Reshaping a minibinder for a retrotransposon-derived protein

The starting design is a 63-residue minibinder that lays a helix and a strand against its target. That target, possibly a single domain of a longer chain, is a reverse transcriptase/retrotransposon-derived protein RNase H-like domain-containing protein from Aspidochirotida. Nothing here is measured: the structures and the effects on binding are all computational predictions.

Target: MPKPTDIAAVQRFVGMVKYLSKFLPSLSDTCEPIRRLTHKDAKWSWGQDQDAAFKEVKRSVSSTPVLKYFDPQSETEGQGDASEKGIGFTLMQQGQPVTFSSRALTTAETRYSQIEKELLALIFGLEQNHQFTYGRKIKLWTDHKPLVSISKKQITTAPKRLQRLLLRLVQYDVDIV

Starting design: MEFDDLADVFDAILAAIEEGKSIDIPVREYDEEAGEYIDYTLRFDYDKETDTYTLTIISETRN

Co-folded model of the target and the binder:
Amino acid sequence: MPKPTDIAAVQRFVGMVKYLSKFLPSLSDTCEPIRRLTHKDAKWSWGQDQDAAFKEVKRSVSSTPVLKYFDPQSETEGQGDASEKGIGFTLMQQGQPVTFSSRALTTAETRYSQIEKELLALIFGLEQNHQFTYGRKIKLWTDHKPLVSISKKQITTAPKRLQRLLLRLVQYDVDIV
Amino acid sequence: MEFDDLADVFDAILAAIEEGKSIDIPVREYDEEAGEYIDYTLRFDYDKETDTYTLTIISETRN
Repeated sequence: MPKPTDIAAVQRFVGMVKYLSKFLPSLSDTCEPIRRLTHKDAKWSWGQDQDAAFKEVKRSVSSTPVLKYFDPQSETEGQGDASEKGIGFTLMQQGQPVTFSSRALTTAETRYSQIEKELLALIFGLEQNHQFTYGRKIKLWTDHKPLVSISKKQITTAPKRLQRLLLRLVQYDVDIV
Repeated sequence: MEFDDLADVFDAILAAIEEGKSIDIPVREYDEEAGEYIDYTLRFDYDKETDTYTLTIISETRN
């Protein structure tokens, strides 16, 4: 992939990095020197900072996600994440990713609470990867401890929106930890 | 087909997003531990209406 030579090429590259950063957590920060060129008042300046960032983005992508081909005999795990405007999910086996999934939140969903977004990310991941997640025990990792507690309570005790989300979880055999 | 640099995979994914299409991307990678090449197909499933995508491996062949 040749380095970008104009603002339009940089915008395409930054757009790509934005999508891939949902799967590669540090990629957005690594791309910052290049992303600066897309700011409204920025002057075009491709120097050592941009070269280093470009090389590091390419290295990070080339070395980071060797996706694992799904193994029906291995334990299956998942991890969701949520941001202000999007959700993502990684299906994993033996510490290696098997799938990456992502989507933008709807306008209504952007106004959900953080716990609702985190739960939605898990549900999205299970549903998007149904061929791998249905009919087997799935361990779901979260760093939102209240979500672990809520998932173990009766659905009817939760606020209405959480109830609807929890009901979508029922068809899957999950252990949220 | 060979992709020596995953940056070319990025270009294909970006084009697929802009066209609103899913795409299958053949990739070749060298497995240094095994001393062999791995040919696999990366499936990028994209739904433009919901801006939803999934990456997965749908096939793998070792040289």

The binder's first helix rests on a largely hydrophobic target surface that includes M16, Y19, L20 and V61. Its third strand runs beside a target strand, with binder Y53 and L55 making backbone hydrogen bonds to target S102 and F100. Every mutation is in the binder, and each design is compared with the best so far, the working design.

The first design is I17V + I57V. Helix residue I17 touches target Y19, and I57, on the third strand, sits against target L67 and Y69. The pair is less likely to bind, by the model, and cannot be placed reliably on the target. Each valine is a carbon shorter and may leave a gap, though either could be responsible.

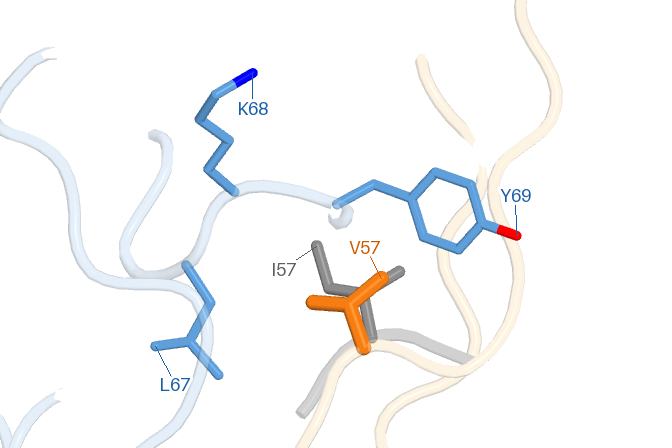
I57V beside target L67, K68 and Y69, with the old side chain in gray, the new one in orange and target residues in blue. These views use one predicted model apiece and draw its polar contacts as dashes; the text goes by what most predictions agree on, which may be fewer bonds.

Next comes A7F + T56V. A7 faces target M1 and K58 from the helix, while strand residue T56 lies on target T99. The combination is predicted to be advantageous and becomes the working design. F7 reaches target F13, V57, K58 and V61, and V56 keeps T99 while adding F132. The ring plausibly fills space that alanine left empty, and valine offers a methyl in place of a hydroxyl, but their contributions cannot be separated.

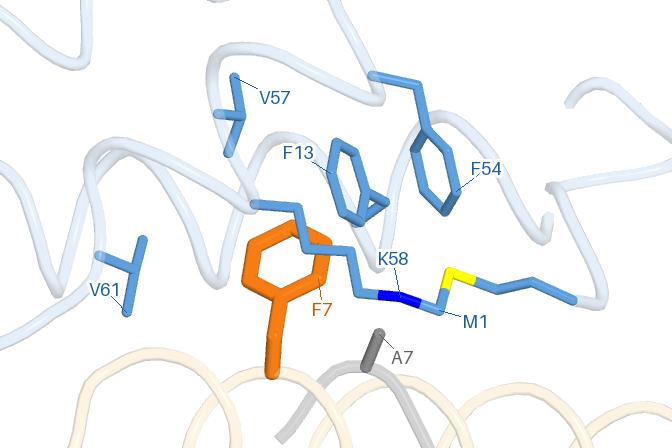
A7F among target M1, F13, F54, V57, K58 and V61.

In L14I + L55N, helix residue L14 currently has no consistent target contact, whereas L55 touches target L67 and pairs its backbone with F100. The prediction is severely damaging, with no dependable placement. Asparagine may be too polar for a spot beside a leucine, and branched isoleucine may also suit the helix less well.

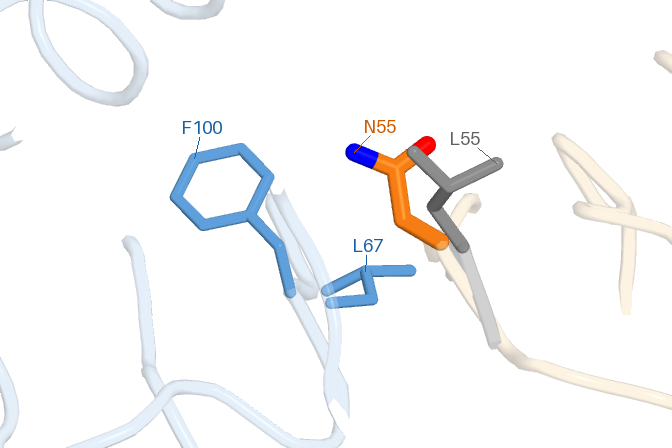
L55N overlaid on the working design's pose, with target L67 and F100.

E29A + F44W changes a first-strand glutamate that grazes target P65 and a second-strand phenylalanine with no regular target partner. By the model, this design is less likely to bind, and its position is uncertain. Tryptophan might crowd the binder's own fold, or alanine might give up a useful polar group.

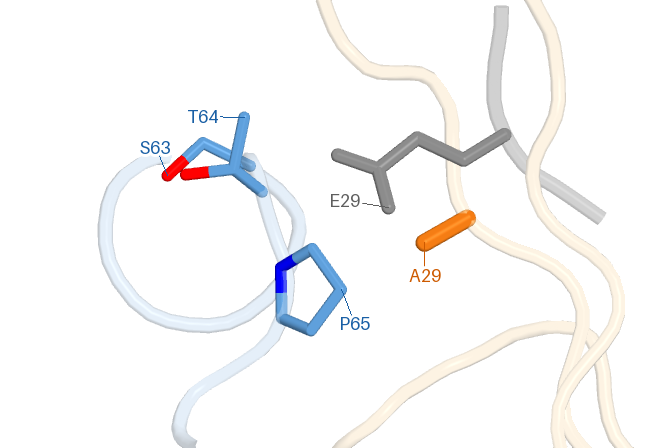
E29A near target S63, T64 and P65.

I17S alters a helix residue that, in the working design, no longer holds a steady contact with the target. It is predicted to be very damaging, and no reliable complex emerges. The contacts do not explain this, although serine's weak preference for helices could contribute.

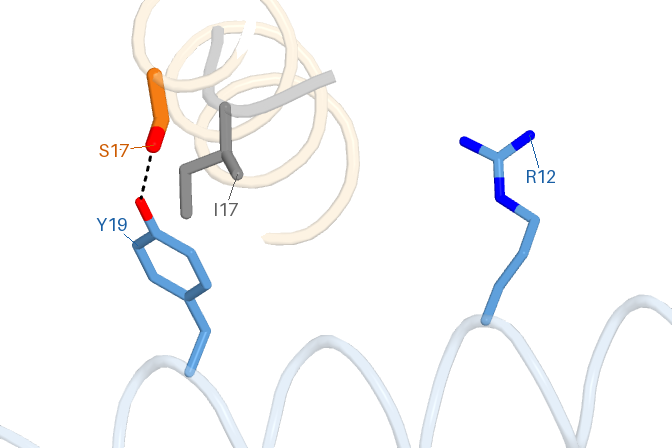
I17S with target R12 and Y19.

F44L returns to the second-strand phenylalanine, which lacks a lasting target contact. The mutation is predicted to be tolerated, scarcely changing the outlook, and is not kept. L44 also stays off the target, while binder F10 picks up target V66. Leucine seems an adequate hydrophobic stand-in.

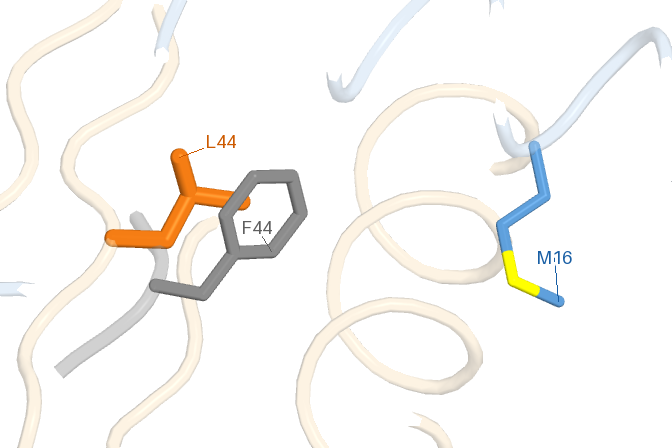
F44L with target M16.

F44G removes that same side chain altogether. The design is far less likely to bind, by the model, which finds no convincing pose for it. Since leucine is tolerated, the position probably needs some hydrophobic bulk to support the binder's fold, and flexible glycine is also a poor strand former.

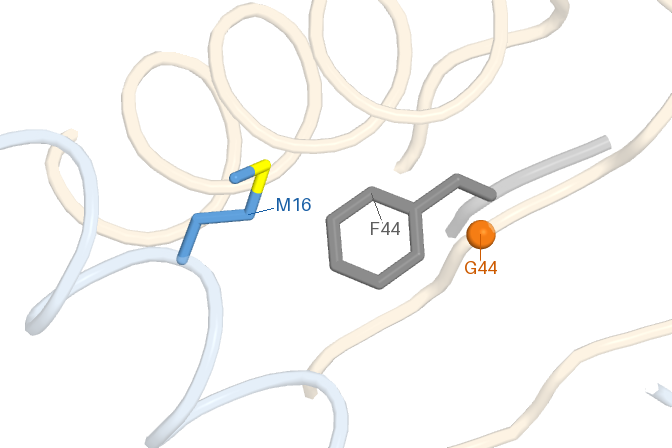
F44G with target M16.

In F10Y + D51H, helix residue F10 lies against target M16 and L20, and D51, on the third strand, brushes target S102, R103 and A104. This pair is predicted to be damaging and leaves the docking unresolved. Tyrosine may push a hydroxyl into a greasy patch, while histidine gives up a negative charge near R103.

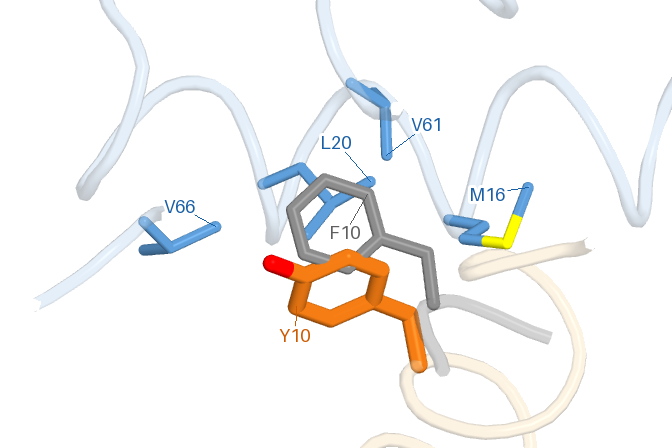
F10Y facing target M16, L20, V61 and V66.

I17E + E29Q revisits I17, with no firm target contact, and E29, at the fringe of target P65. The model finds this design more likely to bind, and it becomes the working design. Q29 hydrogen-bonds to the backbone of target T64, while E17 has no steady partner. Elsewhere, binder D51 gains a backbone hydrogen bond to target A104, and binder L55 loses target L67.

Glutamine can donate a hydrogen bond where glutamate normally cannot, a plausible benefit, though neither mutation is tested alone. The acceptance of glutamate at 17 also suggests that serine's problem is more than polarity.

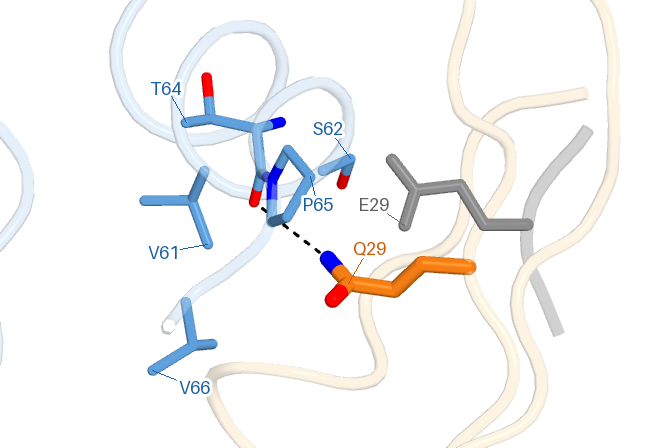
E29Q beside target V61, S62, T64, P65 and V66.

L6I + D11E makes two conservative swaps in the helix. L6 touches target V61 and V66, and D11 touches target M16 and forms a salt bridge with R12. Together they are predicted to be advantageous, and both are carried forward. I6 keeps the same neighbours, and E11 keeps M16 but lacks the salt bridge. The contacts offer no clear explanation, though glutamate generally suits helices better than aspartate.

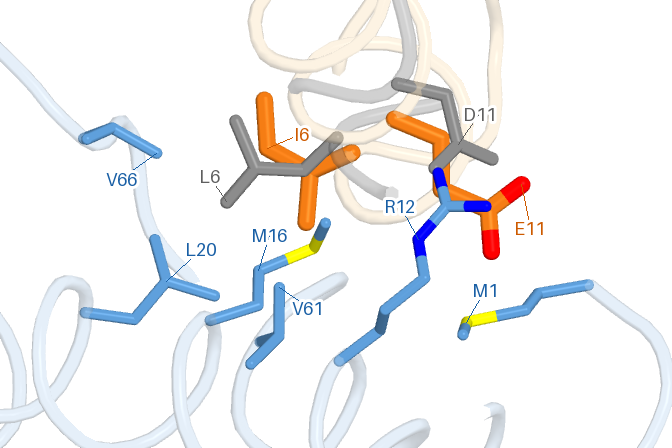
L6I + D11E with target M1, R12, M16, L20, V61 and V66.

E17M + I57N replaces E17, which has no settled target partner, and I57, which still rests on target L67 and Y69. Binding is much less likely, by the model, and the pose is unreliable. A polar amide seems a poor match for those leucine and tyrosine side chains, but methionine may share the blame.

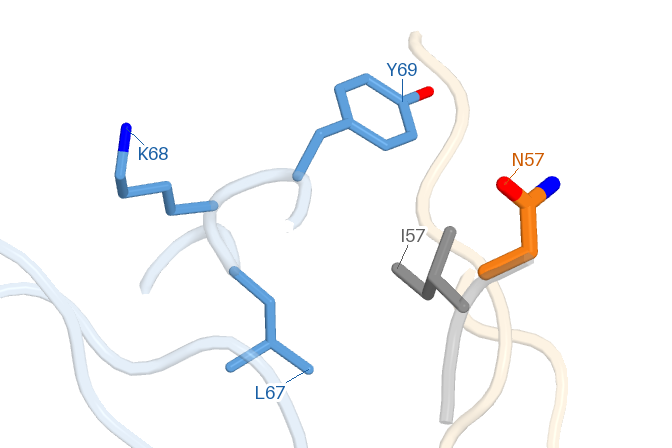
I57N next to target L67, K68 and Y69.

S22D + I57N combines the same change beside target L67 and Y69 with one at a loop serine that makes no regular target contact. This too is predicted to be severely damaging, without a trustworthy pose. Suspicion falls on the shared asparagine.

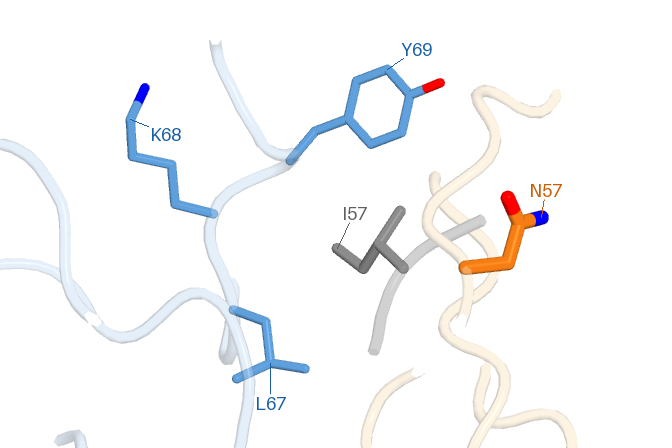
I57N from S22D + I57N, overlaid on the working design's pose, with target L67, K68 and Y69.

F44L + I57N pairs the swap at F44, still clear of the target, with that at I57, against target L67 and Y69. The predicted damage is again large, and the binder finds no definite position. With F44L tolerated earlier and I57N common to these three designs, the likeliest cause is lost hydrophobic packing at 57.

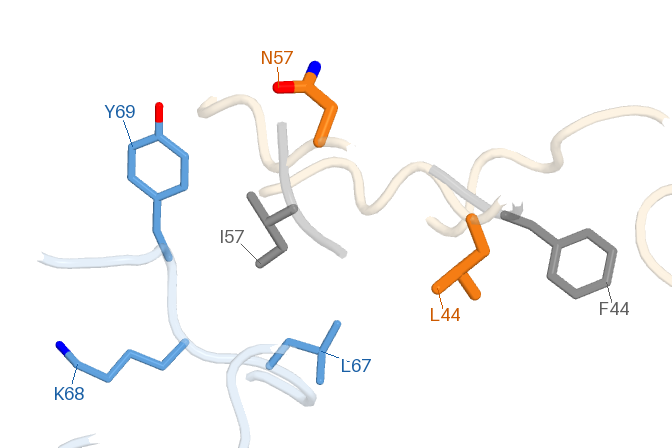
I57N + F44L overlaid on the working design's pose, with target L67, K68 and Y69.

In F7P + E32D, F7 now spans target M1, F13, M16, L20, V57 and V61, while loop residue E32 only skims target S63. The design is less likely to bind, by the model. P7 retains just M1, D32 has no stable contact, and binder E11 loses target M16. Proline removes the broad ring and tends to disturb helices, making it the more probable cause.

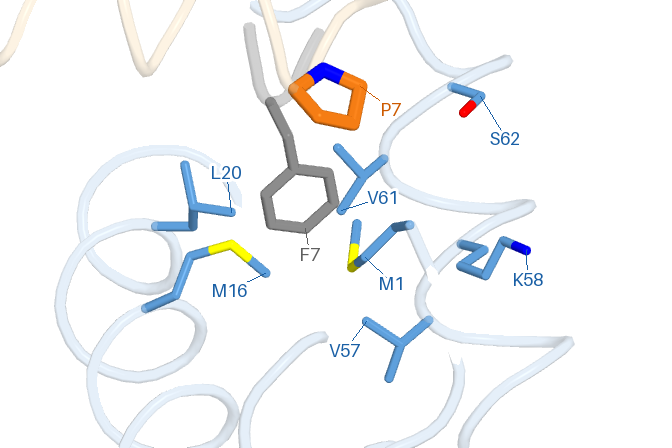
F7P with target M1, M16, L20, V57, K58, V61 and S62.

E32Y + I57L changes the loop glutamate at the edge of target S63 and the isoleucine on target L67 and Y69. The prediction is damaging. Y32 still only grazes S63 and L57 keeps both neighbours, so the contacts do not account for it. Isoleucine's branching may suit the strand better, but the tyrosine cannot be ruled out.

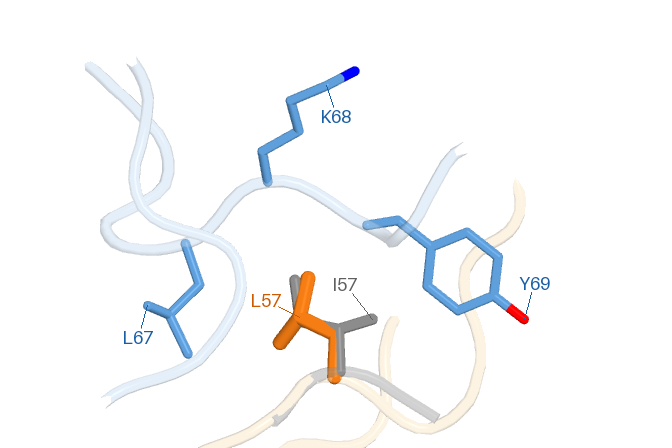
I57L against target L67, K68 and Y69.

F10L + V56I alters F10, which covers target M16, Y19, L20 and V66, and V56, which touches target T99 and F132. By the model, the pair makes binding less likely. I56 keeps the same partners, but L10 no longer reaches V66. The smaller side chain may underfill this patch, although isoleucine could also fit less well at 56.

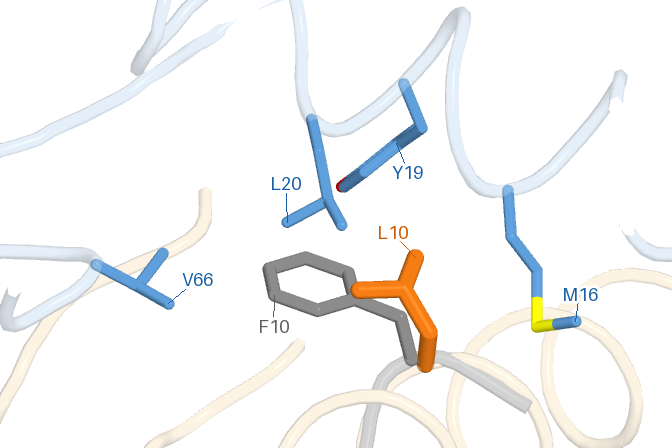
F10L with target M16, Y19, L20 and V66.

F44L is now tried alone on the current working design, where F44 still has no persistent target contact. It is predicted to be advantageous and is kept. L44 stays off the target, but binder E17 gains a hydrogen bond to target Y19, I6 reaches target S62 and Q29 meets target P65. Binder F7 loses target F13 and L20, and D51 loses its backbone bond to target A104. The effect is presumably an indirect shift in how the binder sits, and since F44L was neutral earlier, it may depend on the intervening mutations.

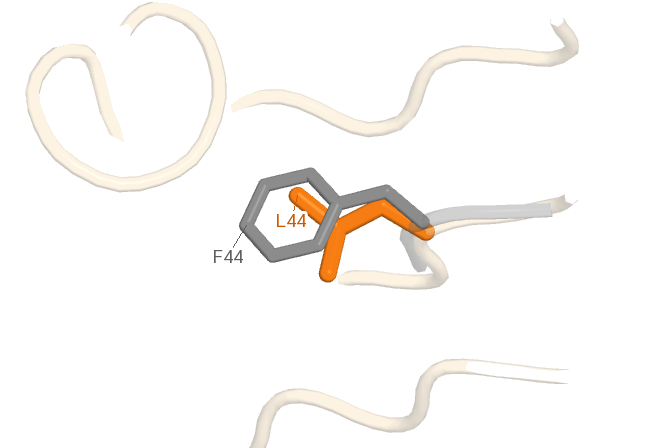
F44L, with no target residue close enough to be drawn.

The best design overall is therefore L6I + A7F + D11E + I17E + E29Q + F44L + T56V. It is far more likely to bind than the start, by the model, and its interface is predicted with confidence.

Final design: MEFDDIFDVFEAILAAEEEGKSIDIPVRQYDEEAGEYIDYTLRLDYDKETDTYTLVIISETRN

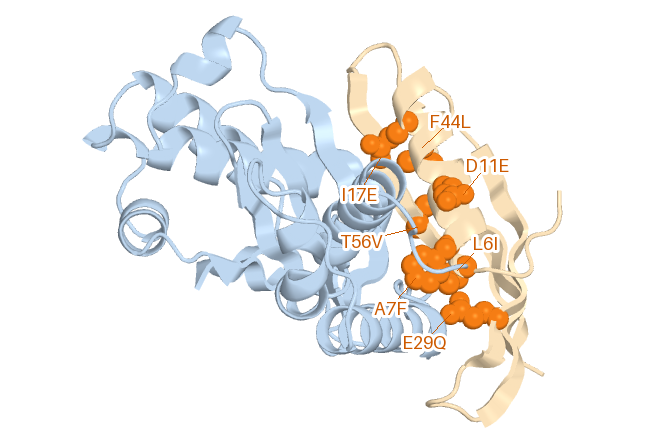
The final complex, with the target pale blue, the binder pale orange and the side chains that differ from the start as orange spheres.

For this target, the predictions favor a hydrophobic helix face, with phenylalanines at binder positions 7 and 10 and isoleucine at 6, together covering target M1, M16, Y19, L20, V61 and V66. They also favor a strand that pairs with target F100 and S102, with binder T54 hydrogen-bonding to target S101 and Q128. Along it, binder L55 meets target F23 and L67, V56 meets T99, and I57 meets L67 and Y69. Polar side chains suit the margins, where binder Q29 bonds to the backbone of target S62 and T64, and binder E17 to target Y19. Behind the interface, position 44 appears to need a moderately sized hydrophobic residue such as leucine.

The clearest things to avoid, according to the predictions, are glycine at 44, serine at 17 and asparagine at 57. Proline at 7, asparagine at 55, tyrosine or leucine at 10, and valine or leucine at 57 also look unfavorable, though each is seen only alongside another mutation.